Interviewer: The target is an RNA-binding protein of the YhbY family from Amygdalobacter, possibly just one domain of it.

Target sequence: MTSKQRAFLIKLSHTLQANCQIGKAGLVEGNLQQLDAMLDKTELVKANVLPTFDTDLRDLANEIAKDIKAEVVIVIGRKIVFYRHSKELAKKGKALVLPR

Starting minibinder: DIIIIIIYKIIYLEERIRRYKEEYERLEREYDRIENEIDNDKNRDNNEEKREELDRLTYELERIEEFKYRRLRRRLRRFRRILYIIILA

This is the structural model for those sequences.
């Protein structure tokens, strides 16, 4: 992901709702499947890490992104924004068009 | 005395790290406040100015985390390790 593409995704993320919650159990298969499905539906997902999950959030974000083959756009406080191209949305002509 | 010097460096680094953590948390609260103002959905032009401010805050938060907080934490771990080795010797 280029710096220009990342900046574009960051700007889009500012108004996203954090519709995915990540707790200590959030690294189990079920929660990763939820995030995976949301990325297929929207390509850009903002997740909130619950306050009781005390971990390094940058390390957590990178671990999750590796597992679901997504990219980390940004970590802001306890929120993580993920991006992954969706073939499903591309078939509908609704996939995000990243700057060159 | 080398041990005393290392202890002072550790205390100094701990204080600097605390100050940067407090600054990060202050900026994070400001980010959250402005983000909530956008959810009120009242004025598209006003929302654009707020989006620009959120963008500026995002880069400032990332800079503090990457260049100040993480760098200082690595240095603190190094000095703590040195002190541990000296005490064991």
């Amino acid at each position: 992901m280029t710096s220009k593409q990342r900046a574009f995704l960051i700007k889009l993320s500012h108004t996203l709702q954090a519709n995915c919650q990540i707790g200590k159990a959030g690294l189990v298969e079920g929660n990763l499947q939820q995030l995976d499905a949301m990325l297929d539906k929207t390509e850009l997902v903002k997740a909130n890490v619950l306050p009781t999950f005390d971990t390094d959030l940058r390390d957590l974000a990178n671990e999750i992104a590796k597992d679901i083959k997504a990219e980390v756009v940004i970590v802001i406080g306890r929120k993580i924004v993920f991006y992954r191209h969706s073939k499903e949305l591309a078939k509908k002509g609704k996939a995000l068009v990243l700057p060159r | 005395d080398i041990i005393i010097i290392i202890i002072y460096k550790i205390i100094y680094l701990e204080e600097r790290i605390r100050r940067y953590k407090e600054e990060y948390e202050r900026l994070e609260r400001e980010y959250d406040r402005i983000e909530n103002e956008i959810d009120n959905d009242k004025n598209r032009d006003n929302n654009e100015e707020k989006r620009e401010e959120l963008d500026r805050l995002t880069y400032e938060l990332e800079r503090i985390e990457e260049f100040k907080y993480r760098r200082l934490r690595r240095r603190l771990r190094r000095f703590r390790r040195i002190l541990y080795i000296i005490i064991l010797a």

Designer: Every structure and binding outcome here is computed rather than measured.

Interviewer: The first round swaps binder Arg51Phe. Is the predicted effect on affinity positive, negative, or null?

Designer: Negative. Arg51, in the binder's second helix, rests against Thr15 in a target loop. With phenylalanine, the complex has no reliable predicted arrangement. A rigid ring may fit this spot less easily than a flexible chain. The starting design remains the incumbent, the best so far.

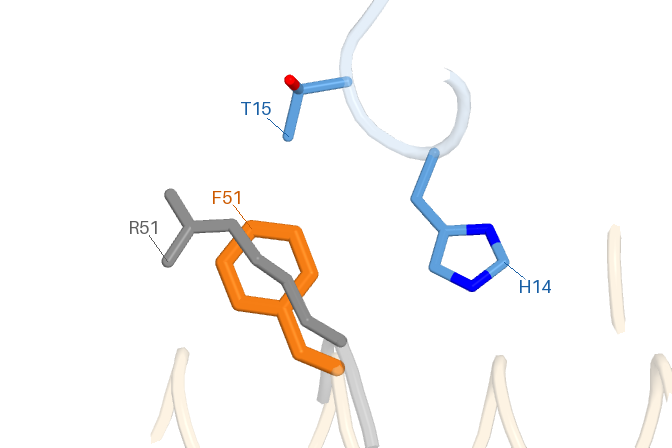
Binder Arg51Phe beside target His14 and Thr15, with the old side chain gray, the new one orange and target residues blue. In every panel, a dashed line is a polar contact in that particular model; some don't hold up in repeat predictions, and the text doesn't count them.

Interviewer: Would Leu54Met be a gain or a loss for binding?

Designer: A predicted gain. Both side chains lie against target His14, but with methionine, binder Tyr31 in the first helix also packs against that histidine. Methionine is hydrophobic like leucine but unbranched, which may let the neighbors settle more closely around the ring. Met54 joins the incumbent.

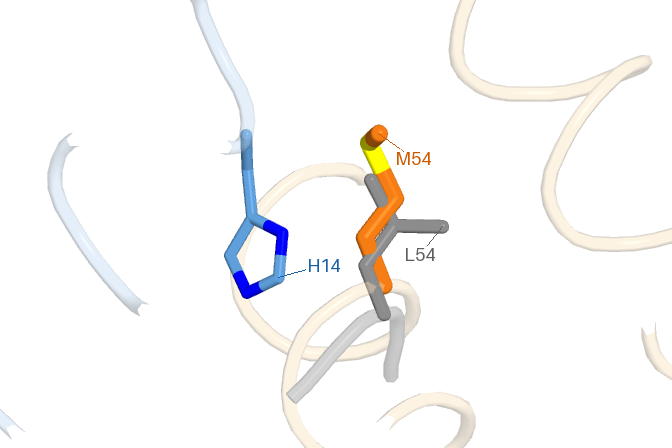
Binder Leu54Met with target His14.

Interviewer: Would a Met54Pro variant be preferred over the incumbent?

Designer: No, the incumbent is predicted to bind far better. Methionine covers target His14, whereas the proline variant has no trustworthy placement. Proline lacks the backbone amide hydrogen a helix needs, so it probably distorts the second helix as well as removing that packing.

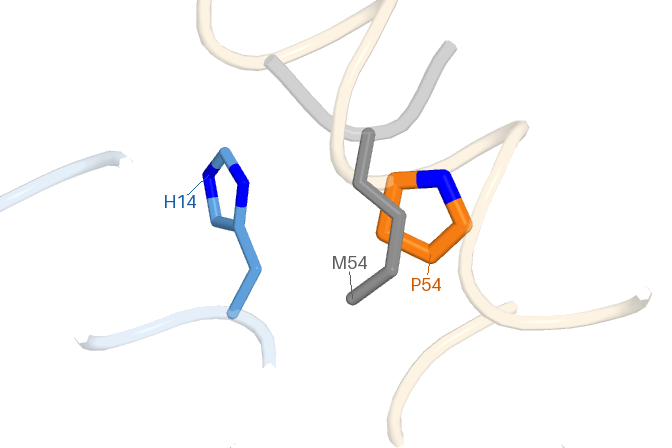
Binder Met54Pro with target His14.

Interviewer: What do Tyr24Trp, Glu35Asp and Arg70Glu together do to predicted affinity?

Designer: They lower it, so the incumbent stays. In the binder's first helix, Tyr24 packs against target Gly77 and hydrogen-bonds to its backbone, while Glu35 forms salt bridges with target Lys46 and Lys79. Binder Arg70 sits near the like-charged target Arg58, so reversing its charge might look helpful. But the variant's position is uncertain, and any benefit can't be separated from losing the tyrosine hydroxyl or shortening the acid.

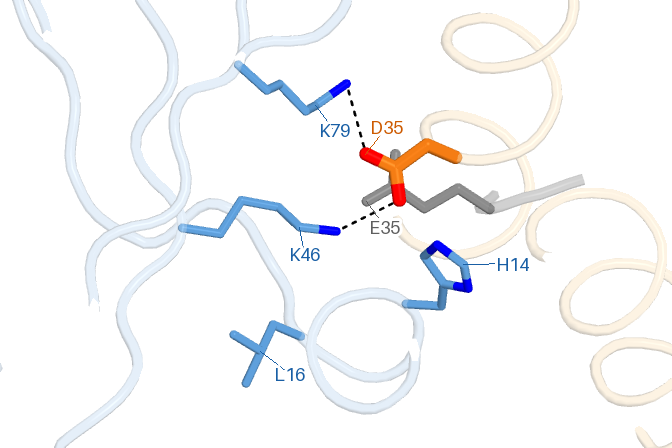
Binder Glu35Asp with target His14, Leu16, Lys46 and Lys79.

Interviewer: Is Arg51Leu a gain or a loss?

Designer: A gain in modelled binding, and it is kept. Arginine packs against target Thr15, while leucine only grazes Thr15 and His14. Nearby, binder Asp55 gains a salt bridge to target Lys11 and loses its packing on His14. Removing a positive charge near that lysine may help, but phenylalanine removes it too, so leucine's smaller size or its fit in a helix probably matters.

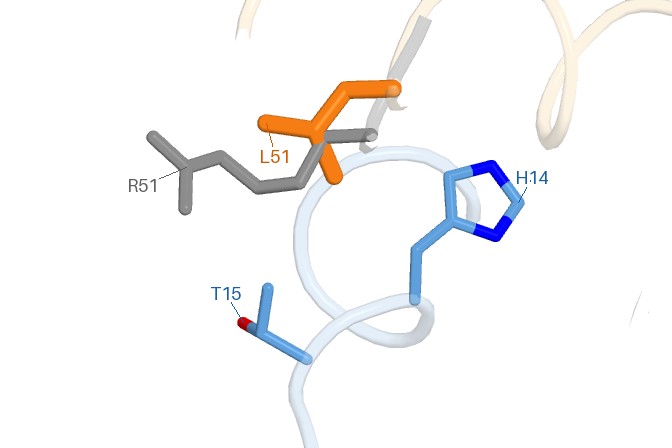
Binder Arg51Leu with target His14 and Thr15.

Interviewer: Would a variant with Tyr24His, Leu61Pro and Glu62Arg engage the target better?

Designer: No, its predicted binding is far worse, and it is dropped. Binder Tyr24 holds target Gly77, Leu61 brushes target Ile76, and Glu62 pairs with target Arg6 and Arg58 while lying against Ile74. The variant finds no convincing docking. An arginine facing arginines, a proline inside a helix and a shorter ring at 24 are all plausible causes.

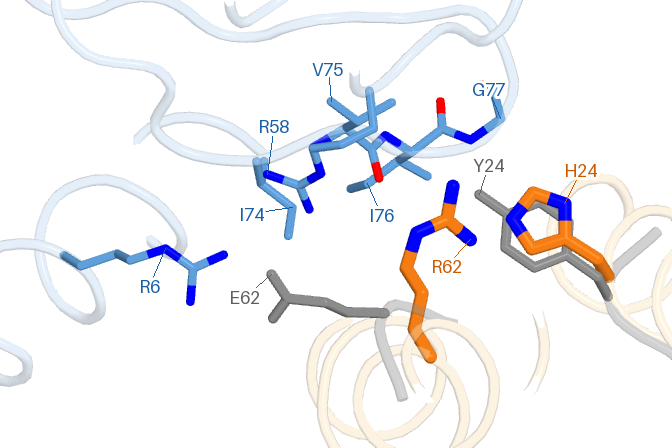
Binder Glu62Arg and Tyr24His, laid onto the earlier design's pose, with target Arg6, Arg58, Ile74, Val75, Ile76 and Gly77.

Interviewer: Is the effect of Arg73Lys positive, negative, or null?

Designer: Essentially null in the prediction. At this position in the binder's second helix, neither side chain keeps a steady contact with the target, and the charge is unchanged. The incumbent keeps arginine.

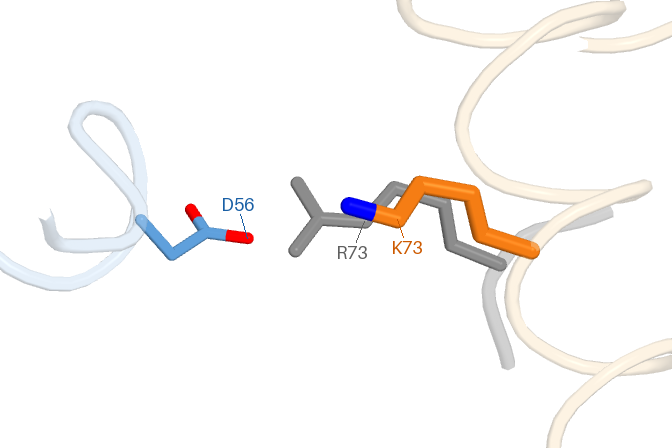
Binder Arg73Lys with target Asp56.

Interviewer: Would Glu28Ala, Met54Ile and Glu66Met add up to a gain or a loss?

Designer: A predicted loss. Alanine at binder position 28 hardly reaches target Gly77, where glutamate packs. Ile54 still meets target His14, but Met66 gives up the glutamate's salt bridge to target Arg58. Binder Tyr31 loses its hydrogen bond and packing with His14, and binder Asp55 its bridge to Lys11. New packing, of binder Thr58 on His14 and Leu61 on target Ile76, apparently doesn't compensate. No single swap can be blamed, and none is kept.

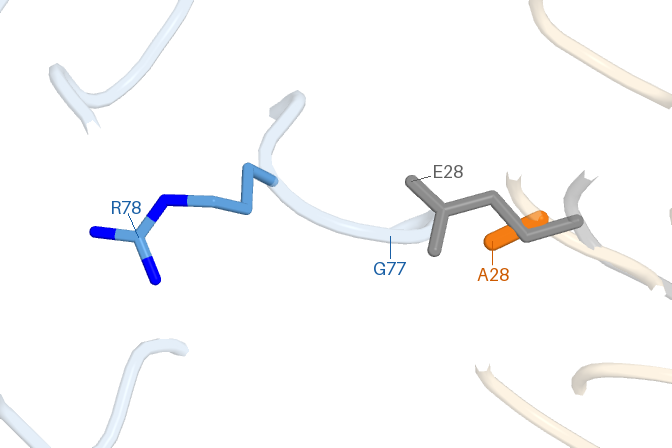
Binder Glu28Ala with target Gly77 and Arg78.

Interviewer: Would Asp55Trp be preferred over the incumbent?

Designer: No, the incumbent is expected to bind far better. Binder Asp55 packs against target Lys11, pairs with its charge, and hydrogen-bonds to His14, including through the backbone. With tryptophan, no dependable complex emerges. The large ring probably crowds this closely fitted polar site.

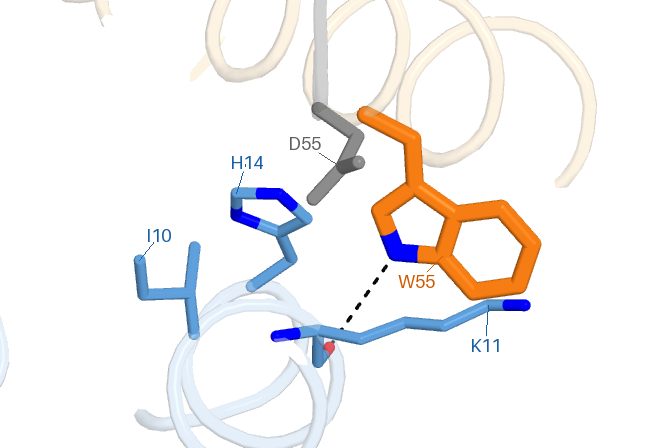
Binder Asp55Trp with target Ile10, Lys11 and His14.

Interviewer: How do Glu35Asn and Glu66Gln affect predicted affinity?

Designer: Very negatively, so both are discarded. Binder Glu35 forms a salt bridge with target Lys46, and binder Glu66 with target Arg58. Amides can hydrogen-bond but carry no charge, and the variant's placement becomes doubtful. Weaker attraction to the target's basic residues is a reasonable guess, though neither swap is isolated.

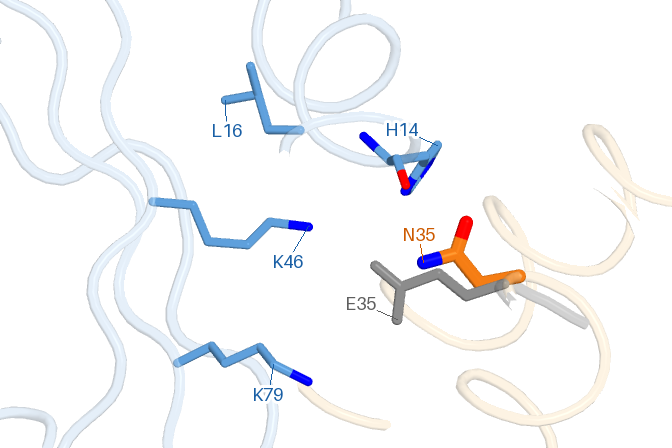
Binder Glu35Asn, laid onto the earlier design's pose, with target His14, Leu16, Lys46 and Lys79.

Interviewer: Do Asp55Thr, Glu66Asp and Arg70Asn make a gain or a loss?

Designer: Neither one; predicted binding is about level, and the incumbent stands. Binder Thr55 keeps the hydrogen bonds to target His14 and trades contact with Lys11 for packing on Ile10. Binder Glu48 takes over the bridge to Lys11, and Leu51 packs on Lys11 and His14. Binder Asp66 still pairs with target Arg58, while Asn70 loses arginine's faint contacts with Arg58 and Asp59. Meanwhile, binder Tyr24 and Glu28 stop packing on target Gly77, and Tyr31 on Ile76. The gains and losses may cancel.

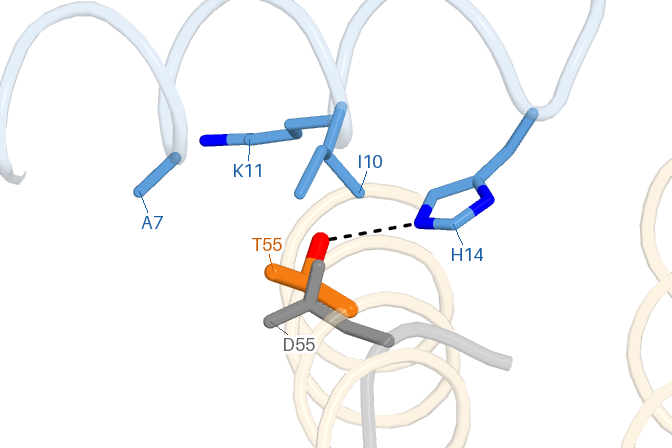
Binder Asp55Thr with target Ala7, Ile10, Lys11 and His14.

Interviewer: Would Asp55Leu engage the target better than the incumbent?

Designer: No, it is predicted to bind far worse, with no credible arrangement to inspect. Leucine's side chain can neither pair with target Lys11 nor hydrogen-bond to His14. Since the threonine variant holds up without a charge, the likelier requirement is a small side chain that can hydrogen-bond. Asp55 stays.

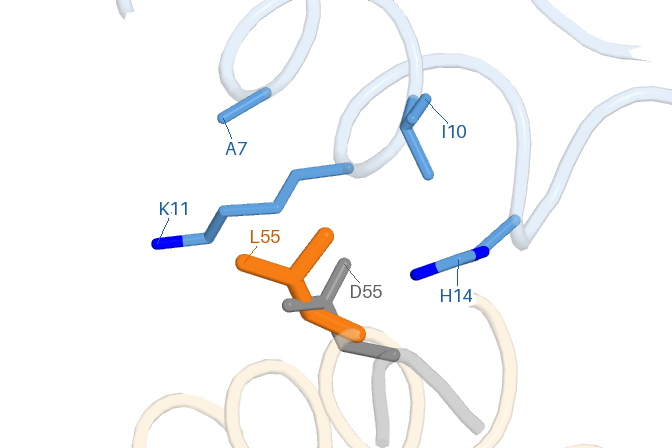
Binder Asp55Leu with target Ala7, Ile10, Lys11 and His14.

Interviewer: Are Met54Asn and Glu62Asn positive, negative, or null for affinity?

Designer: Strongly negative in the prediction, and neither is adopted. Binder Met54 covers target His14, and Glu62 bridges target Arg6 and Arg58 while touching Ile74. Asparagine is short and neutral, a poor substitute for either hydrophobic packing or charge pairing. The variant's docking is unresolved, so either swap or both could be responsible.

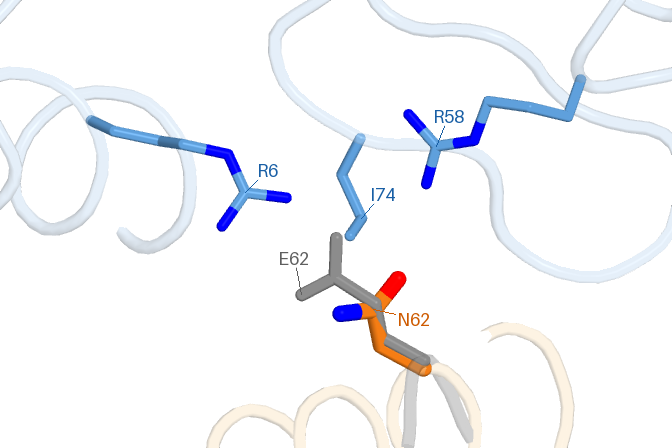
Binder Glu62Asn, laid onto the earlier design's pose, with target Arg6, Arg58 and Ile74.

Interviewer: Would Glu28Tyr with Thr58Ala be a gain or a loss?

Designer: A predicted gain, and both enter the incumbent. Where binder Glu28 packs only on target Gly77, tyrosine covers Ile76 too and hydrogen-bonds to Lys79. Binder Thr58 packs on target Ile10, Ile74 and Ile76, whereas alanine just skims His14, Ile74 and Ile76. Binder Asp55 also loses its bridge to Lys11. The ring plausibly suits the exposed strand and loop, and alanine favors a helix, but their contributions can't be separated.

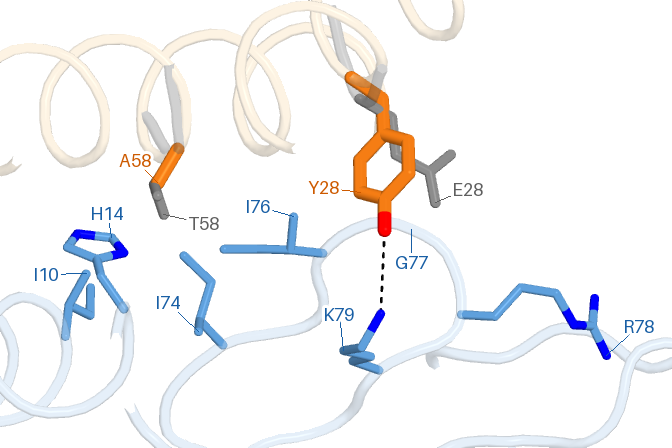
Binder Thr58Ala and Glu28Tyr with target Ile10, His14, Ile74, Ile76, Gly77, Arg78 and Lys79.

Interviewer: Would Met54Lys with Arg70Leu be preferred?

Designer: No, the incumbent's modelled binding is far better. Binder Arg70 now forms salt bridges with target Asp56 and Asp59 and lies against Arg58. Leucine can't make those bridges, and lysine puts a charge where Met54 packs on target His14. Either could explain why the variant has no well-defined place on the target.

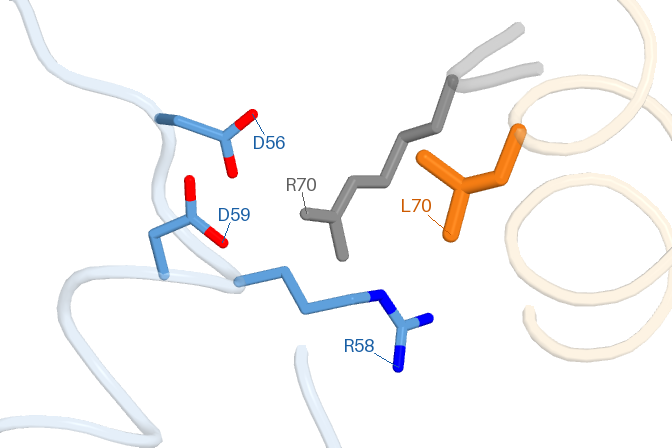
Binder Arg70Leu with target Asp56, Arg58 and Asp59.

Interviewer: What is the effect of Asn47Arg, Glu52Asp and Asp55Thr on predicted affinity?

Designer: Positive, and all three are carried forward. Binder Arg47 lightly touches target Thr15, where asparagine has no steady contact. Asp52 preserves the salt bridge to target Lys11. Thr55 keeps aspartate's hydrogen bond to His14 and adds one through the backbone. Binder Glu48 gains a bridge to Lys11, and Leu51 packs on Lys11 and His14, although binder Tyr28 loses its bond to target Lys79 and Glu35 its bridge to Lys46. The same Glu48 and Leu51 contacts appear in the earlier Thr55 variant, so threonine may encourage them, but it is never tested alone.

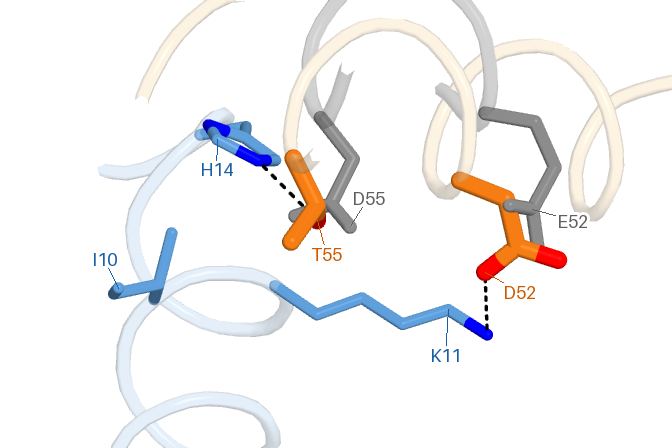
Binder Asp55Thr and Glu52Asp with target Ile10, Lys11 and His14.

Interviewer: Is Glu35Ser a gain or a loss?

Designer: Neither, by the prediction. Binder Glu35 has already lost its salt bridges and only brushes target His14, as serine does. Its charge appears dispensable in this design, whatever it contributes to earlier ones. The incumbent is unchanged.

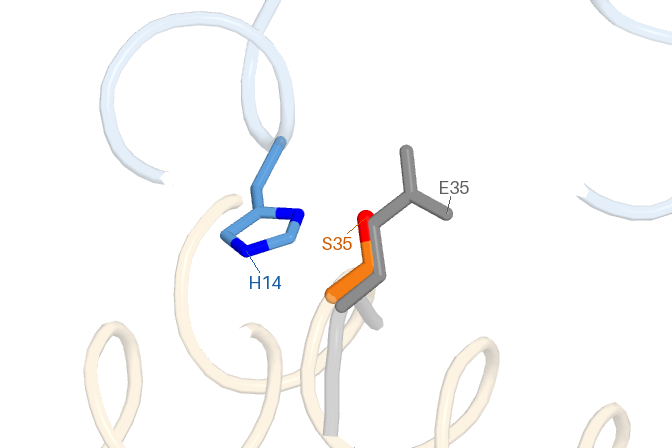
Binder Glu35Ser with target His14.

Interviewer: Would a variant with Asp41Asn, Glu65Asp and Ile82Leu be preferred?

Designer: No, neither design is predicted to bind appreciably better. Position 41 is in a binder loop, and 65 and 82 are in the second helix. None has a lasting target contact before or after these conservative swaps, so the incumbent remains.

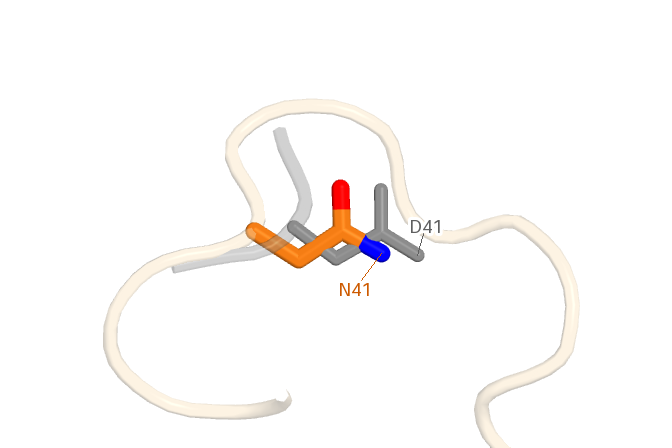
Binder Asp41Asn, with no target residue close enough to be drawn.

Interviewer: Which design comes out best overall?

Designer: The one carrying Glu28Tyr, Asn47Arg, Arg51Leu, Glu52Asp, Leu54Met, Asp55Thr and Thr58Ala. It is predicted to bind far better than the start, and its interface is modelled with confidence.

Final sequence: DIIIIIIYKIIYLEERIRRYKEEYERLYREYDRIENEIDNDKNRDNREEKLDEMTRLAYELERIEEFKYRRLRRRLRRFRRILYIIILA

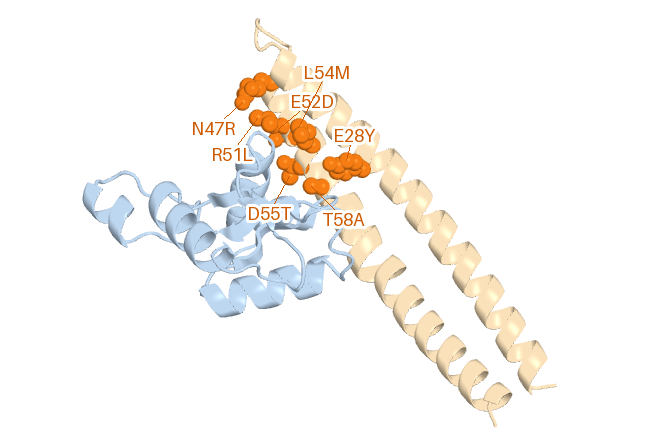
The whole final complex, with the target pale blue, the binder pale orange and side chains that differ from the start as orange spheres.

Interviewer: What does this target want from a binder?

Designer: The predictions favor a close fit around target His14. Binder Tyr31, Leu51 and Met54 pack against it, while Tyr31 and Thr55 hydrogen-bond to it. Single swaps support leucine at 51, methionine at 54 and a small polar residue at 55.

Target Ile76 and Gly77 are covered by binder Tyr24, Tyr28, Tyr31 and the small Ala58, with Tyr24 also bonding to the Gly77 backbone. Binder Tyr59 rests on target Ile10.

Around this packing, the favored design matches charges. Binder Glu48 and Asp52 face target Lys11, Glu62 faces target Arg6 and Arg58, and Arg70 faces target Asp56 and Asp59. Binder Glu66 and Arg70 also lie against Arg58. These preferences, like those around Gly77, are less certain because they rest on contacts and combined swaps.

The predictions argue against proline in the contacting helix, phenylalanine at 51, and large hydrophobic residues at 55. More tentatively, they discourage polar or charged residues at 54, replacing Tyr24, and removing the charges at 62 and 70 where they are paired. Conservative swaps at positions without target contacts make little predicted difference.